Interviewer: How can a nanobody grip helices whose hydrophobic side chains lie among lysines and glutamates? That is the problem at this site on acylphosphatase from Drosophilinae.

The target: MAEKMSCDFEIKGQVPKDAFEMFAVAQAKTLGLRGYITQISEDTYKGVLQGEGKVIEAFQKLITTAGEYVAAIKEFVIKNMKAIQEYTYKNFEVQLKK

The starting nanobody: DVQLVESGGGLVQAGGSLRLSCAASGFTLDDGFLFWGRQAPGKGREWVSGIYVPFDNIAYASSVKGRFTISRDNAKNTLYLQMNNLKPEDTALYYCAKIDLDRSLEMYWGQGTQVTVSS

Predicted structure:
């Protein structure tokens, strides 16, 4: 059975906030990934991705190589990739910081 | 020997409909992430709609939601895009693509089919 993974991510880029967040949510939901995305500054987003490791990598590749935001994305970093026993998110959503 | 070939494009009046086909050869469309993208003249590529086959999950860009429908036919090894209520801003070269979720995460792209929507 495919191993359940969890990681943190950070995306740097000057993108339209609402349009980009909706795009990211659509891709994550389509790929069956769980977690969240939130904007932490004008050009930086962070969040969590949970799913199969190859699918997490496909999300990263999709965001950085396909669609209208490719030229605006400066960096997509994945950190703290680890195996988990059970998913701790049921879906993928925008998380409001405050 | 791996190919994605789009067809079904053409000239259509605003409000009209077209159905695009994407025939795969050399691999199957029964796994992976499949999607349609488009590129309007002088613009970058825009993701339009995708399907993640293992879970049969589908998503659409907000600009086409409610008007376009992605589907596939495994027996014909073909991906489809039904486009209804077409608008001049839908004018673009439409291409299909696959992200192979196997070893390399390779992306395969078709060469595209032109859709032109007149006002």

Designer: It has to cover greasy surface while accommodating nearby charges. Every structure and binding effect here is inferred by computation, not observed. Numbering is sequential along each chain and follows no antibody scheme.

Interviewer: Binder Asp102, in CDR3, grazes target Lys54. Suppose I claim D102Q makes a better binder. Do you agree?

Designer: I disagree; predicted binding is far worse. No reliable pose emerges, and so faint a contact doesn't explain the loss.

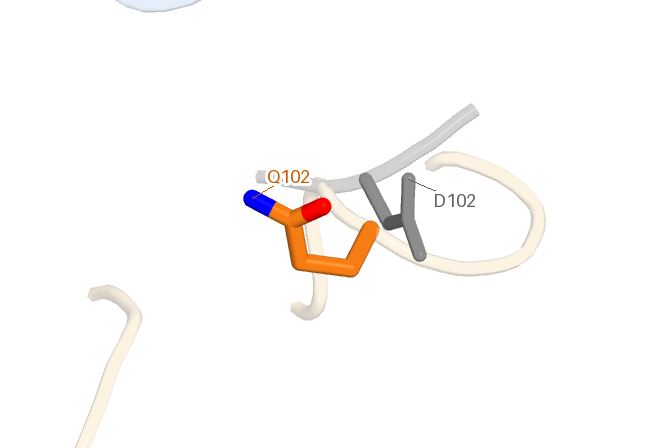
D102Q, with the old side chain gray and the new orange; target residues, blue in other close-ups, are too distant to appear. In every panel, a dashed line is a polar contact in that particular model; only those that persist from model to model count as bonds in the text.

Interviewer: Binder Phe35 rests on target Ala66, and Gly50 brushes target Thr30. Binder Leu105 meets target Glu57 and Ala58, its backbone hydrogen-bonding to Lys61. Does F35I+G50P+L105F help, or is it a liability?

Designer: It's a predicted liability. The placement becomes uncertain, and no single edit can be blamed.

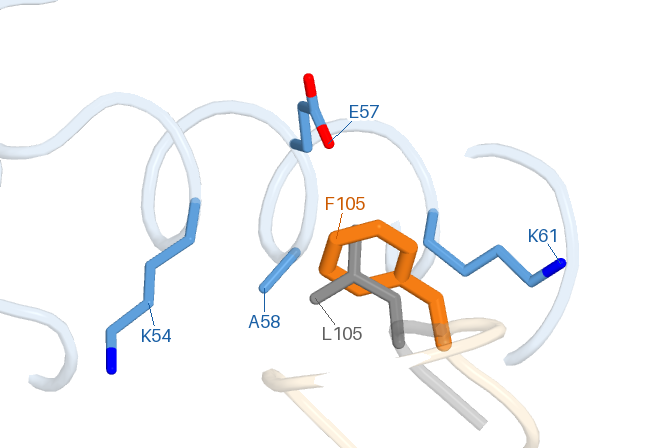
L105F beside target Lys54, Glu57, Ala58 and Lys61.

Interviewer: Binder Leu101 skims target Lys54, Val55 and Ala58. Would binding suffer with L101Y?

Designer: Yes, severely, in the prediction. There is no dependable pose; perhaps the ring is too bulky there.

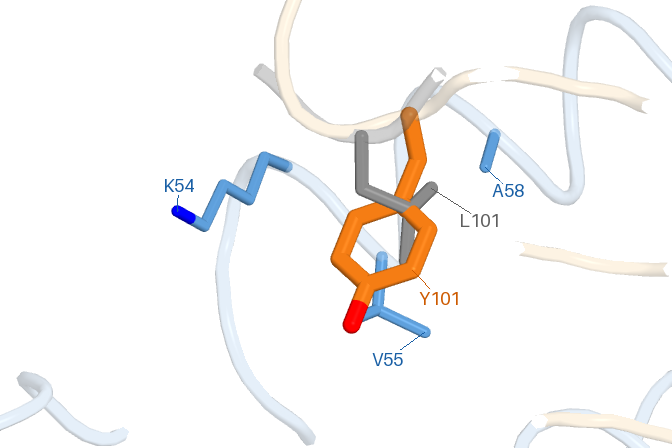
L101Y near target Lys54, Val55 and Ala58.

Interviewer: In CDR2, Tyr52 lies against target Thr30 and Leu31. Y52Q binds better: agree or disagree?

Designer: Disagree; it is expected to bind worse, with no clear placement. Flexible glutamine may cover that surface less well than a ring.

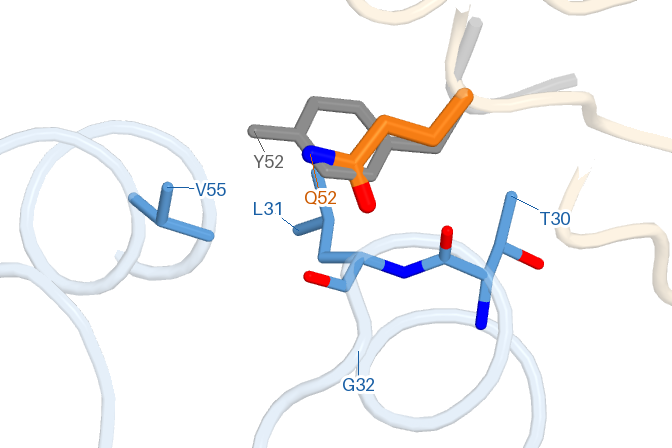
Y52Q with target Thr30, Leu31, Gly32 and Val55.

Interviewer: Binder Asn57 touches target Thr30 and hydrogen-bonds to the backbone of Lys29 and Thr30. Is N57S an improvement or a liability?

Designer: A large predicted liability, leaving the pose unresolved. Serine may be too short to make those bonds.

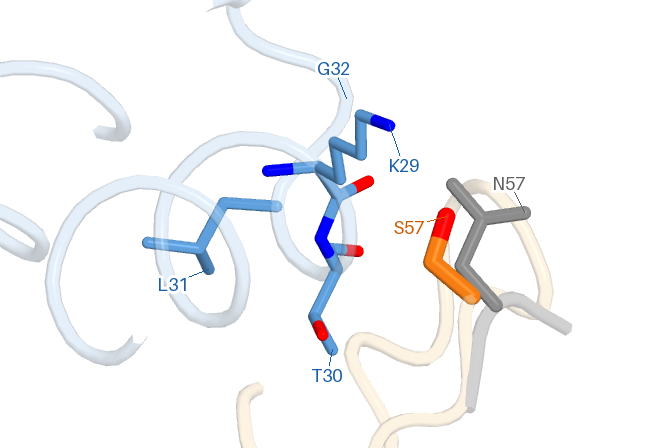
N57S alongside target Lys29 through Gly32.

Interviewer: Binder Ala59, also in CDR2, just reaches target Ala26 and Thr30. Would A59E hurt binding?

Designer: No, modelled binding improves greatly, making this the best design so far. Glu59 fits against target Ala26, Lys29 and Thr30, probably helped by its length and a charge that complements the lysine. Binder Trp47 also gains packing with target Ala26, and Leu101 with target Val55 and Ala58.

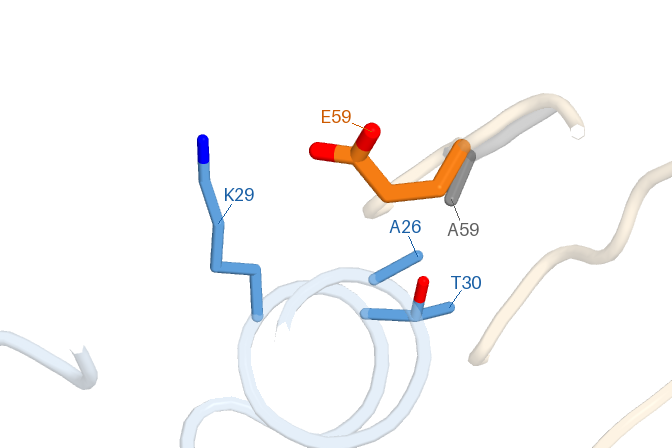
A59E with target Ala26, Lys29 and Thr30.

Interviewer: Carrying A59E forward, binder Tyr52, Asn57 and Glu59 all touch target Thr30. I claim Y52W+N57L+E59W binds better. Agreed?

Designer: No, it is computed to bind far worse, without a trustworthy pose. Crowding, lost hydrogen bonds or lost charge could each contribute.

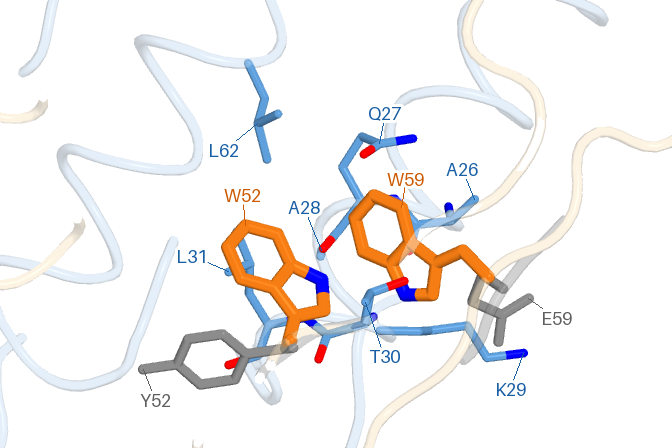
E59W and Y52W near target Ala26 through Leu31, and Leu62.

Interviewer: Binder Asn57 bonds to the target backbone. Does N57D help or harm?

Designer: It harms predicted binding badly, and no convincing pose remains. Aspartate has a similar shape but cannot donate hydrogen bonds to backbone carbonyls, which may be what matters.

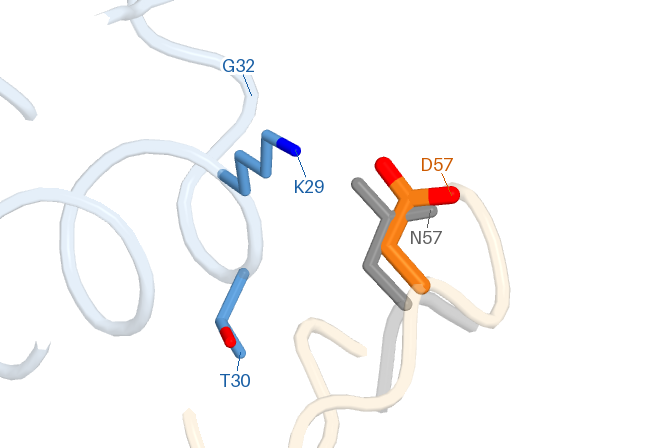
N57D beside target Lys29, Thr30 and Gly32.

Interviewer: Binder Phe33, in CDR1, contacts target Thr30, Leu31 and Leu62. Binder Phe55 covers target Leu31 and Gly32, while Leu105 meets target Glu57, Ala58 and Lys61. Would binding suffer with F33V+F55G+L105G?

Designer: No, it is predicted to hold about steady, so the edits aren't kept. Val33 retains target Leu62, while the glycines contribute little contact. Binder Ile99 and Met107 gain packing, but Leu101 loses some and Asn57 drops a hydrogen bond. Gains and losses may cancel.

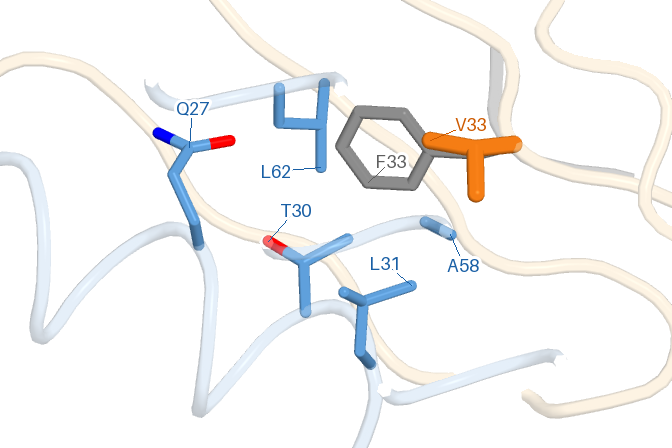
F33V among target Gln27, Thr30, Leu31, Ala58 and Leu62.

Interviewer: In CDR3, Ile99 leans on target Leu62. I99T is a better binder: agree or disagree?

Designer: Disagree; computed binding is far worse and the placement uncertain. A smaller, more polar side chain probably suits that leucine poorly.

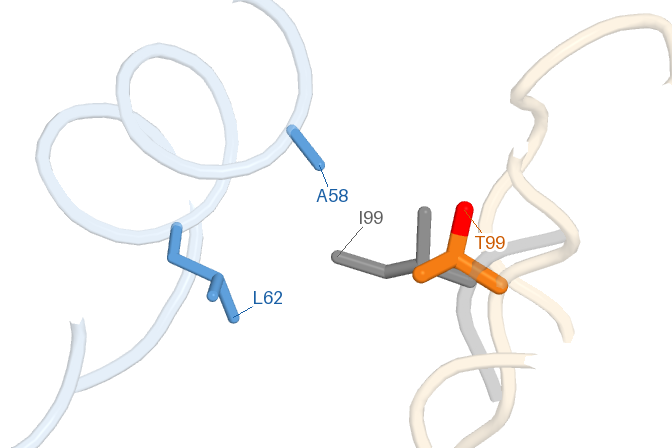
I99T near target Ala58 and Leu62.

Interviewer: Binder Glu59 lies against target Ala26, Lys29 and Thr30. Is E59W alone a gain or a liability?

Designer: A serious predicted liability. Tryptophan reaches target Phe23 and keeps Ala26 and Thr30, but leaves Lys29, and packing shifts elsewhere. This suggests charge matters more than bulk here.

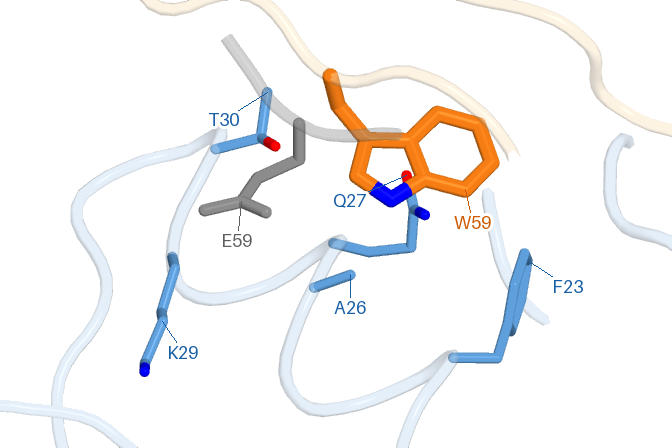
E59W with target Phe23, Ala26, Gln27, Lys29 and Thr30.

Interviewer: Binder Phe33 still spans target Thr30, Leu31 and Leu62. Would F33V by itself weaken binding?

Designer: No, predicted binding improves, and this becomes the best design so far. Valine keeps only target Leu62, but binder Ile99 gains target Lys61 and binder Met107 gains target Thr65. Removing the ring may let CDR3 settle closer.

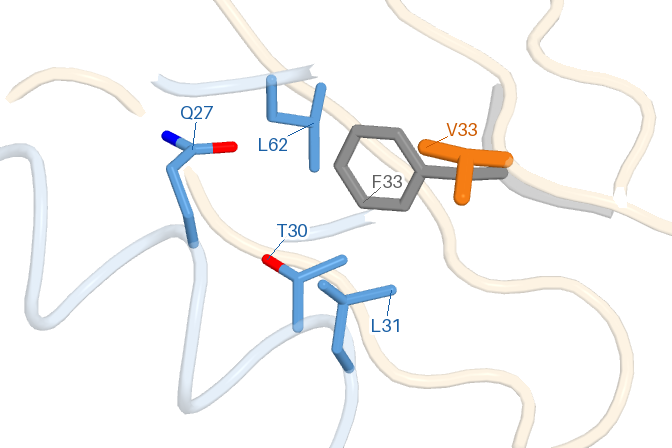
F33V beside target Gln27, Thr30, Leu31 and Leu62.

Interviewer: In that design, binder Ile51 grazes target Thr30, Phe55 covers target Leu31 and Gly32, and binder Ser104 has no lasting contact. I claim I51T+F55I+S104D binds better. Agreed?

Designer: Agreed, as a prediction, and all three carry forward. Thr51 and Ile55 only brush the target. Asp104 just reaches target Lys54, which binder Leu105 now packs against, while Asn57 loses its bond to target Thr30. Charge attraction may help, but this step doesn't isolate a cause.

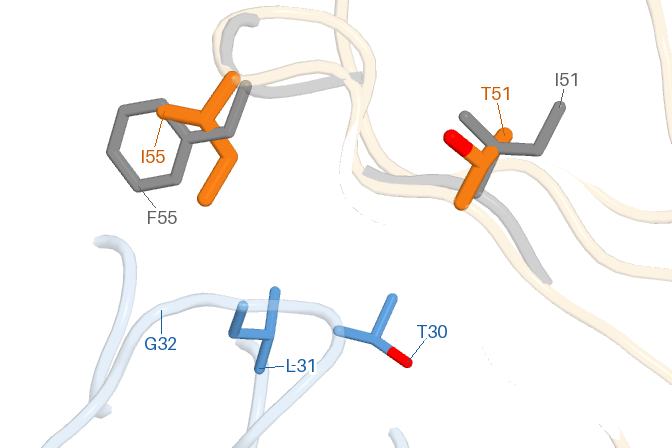
F55I and I51T near target Thr30, Leu31 and Gly32.

Interviewer: Binder Leu101 now nestles against target Lys54, Val55 and Ala58. Does L101D help or hurt?

Designer: It hurts modelled binding. Aspartate merely skims target Lys54, and binder Leu105 loses its packing there. A nearby positive charge apparently doesn't repay the lost hydrophobic contact.

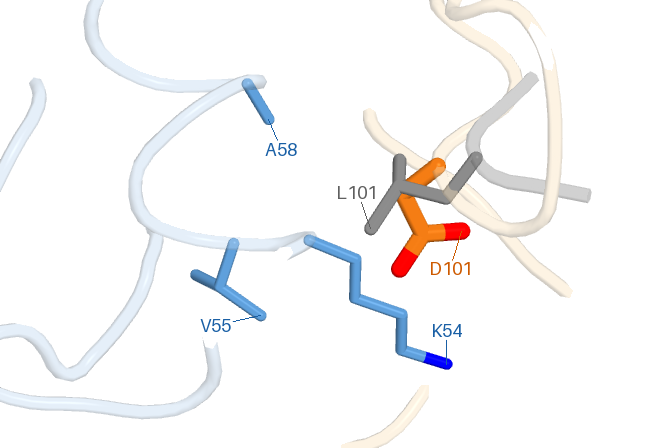
L101D with target Lys54, Val55 and Ala58.

Interviewer: Binder Asn57 bonds to target Lys29, Glu59 meets target Ala26, Lys29 and Thr30, and Leu105 contacts target Lys54, Glu57 and Ala58. Would binding suffer with N57Q+E59A+L105P?

Designer: Yes, a large loss is predicted. Gln57 and Ala59 keep only target Thr30. Pro105 touches target Glu57 and Lys61, with a backbone hydrogen bond to the latter, and binder Leu101 loses packing. Giving up both links to target Lys29 plausibly contributes.

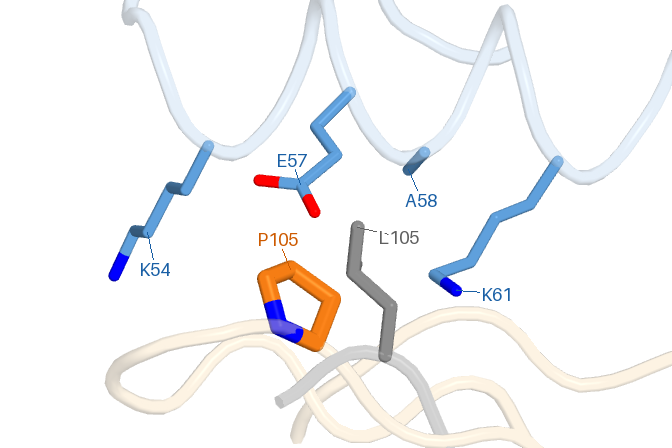
L105P beside target Lys54, Glu57, Ala58 and Lys61.

Interviewer: Binder Tyr52 covers target Thr30, Leu31 and Val55; Ile99 meets target Lys61 and Leu62; Leu105 still adjoins target Glu57. Y52Q+I99L+L105D binds better: agree or disagree?

Designer: Disagree; it is expected to bind far worse. Gln52 loses target Val55, Leu99 adds target Ala58, and Asp105 sits near the like charge of target Glu57. Binder Leu101 and Met107 also lose contacts. Repulsion may contribute, though Y52Q alone is already unfavorable in the starting design.

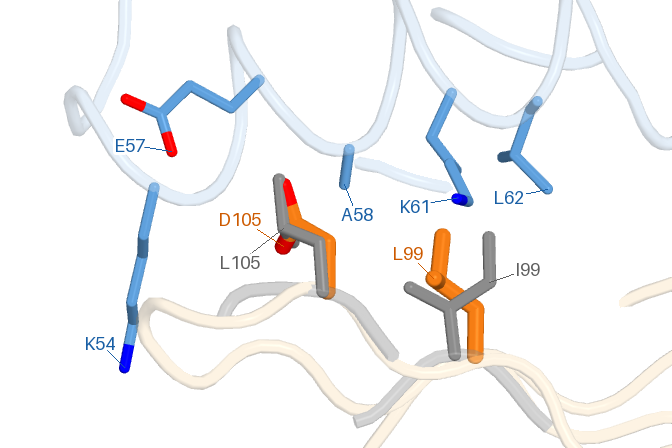
L105D and I99L among target Lys54, Glu57, Ala58, Lys61 and Leu62.

Interviewer: Binder Ile55 lightly touches target Thr30, Leu31 and Gly32. Is I55L an improvement or a liability?

Designer: Neither; it is predicted to be about neutral, so isoleucine stays. Leucine brushes target Leu31 and Gly32, and binder Asn57 regains its bond to target Thr30. So marginal a position probably tolerates either shape.

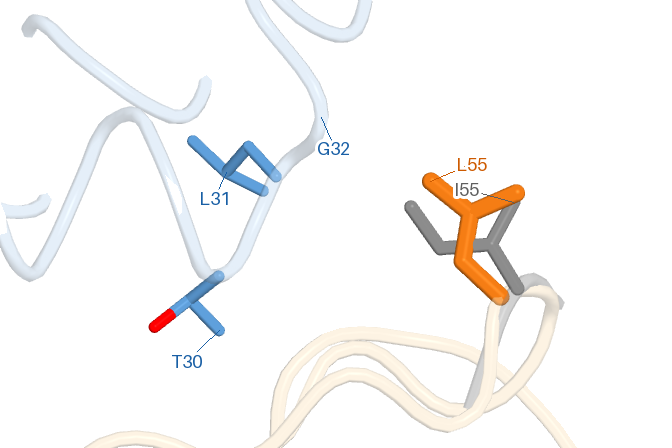
I55L near target Thr30, Leu31 and Gly32.

Interviewer: Which design comes out best overall?

Designer: The one carrying F33V+I51T+F55I+A59E+S104D, which is predicted to bind far better than the start, with a confidently modelled interface.

Its sequence: DVQLVESGGGLVQAGGSLRLSCAASGFTLDDGVLFWGRQAPGKGREWVSGTYVPIDNIEYASSVKGRFTISRDNAKNTLYLQMNNLKPEDTALYYCAKIDLDRDLEMYWGQGTQVTVSS

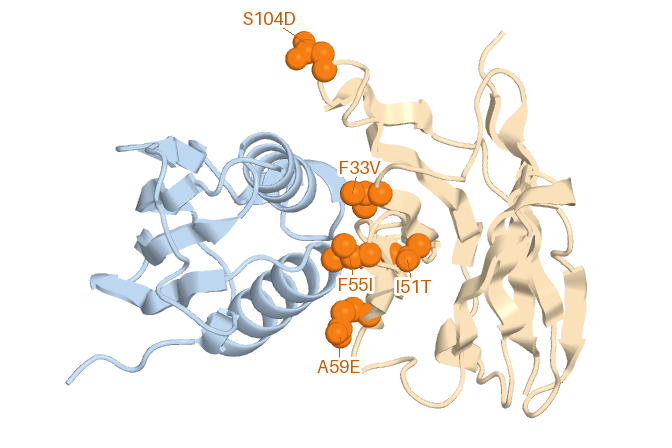
The final complex, target pale blue and binder pale orange, with side chains that differ from the start as orange spheres.

Interviewer: So what does this target want from a binder?

Designer: In CDR2, the predictions favor Tyr52's ring over target Thr30 and Leu31, Asn57's amide at the target backbone, and acidic Glu59 beside target Lys29. Along the other helix, they favor aliphatic side chains: compact Val33 and Ile99 against target Leu62, and Leu101 against target Val55 and Ala58.

Binder Phe35, Leu105 and Met107 add packing, as does framework Trp47, and framework Arg45 bonds backbone to backbone with target Glu68, though none is edited alone. Binder position 55 looks more forgiving.

The predictions argue against serine or aspartate at binder position 57, tryptophan at 59, glutamine at 52, threonine at 99, and tyrosine or aspartate at 101. More tentatively, they favor keeping negative charge away from target Glu57.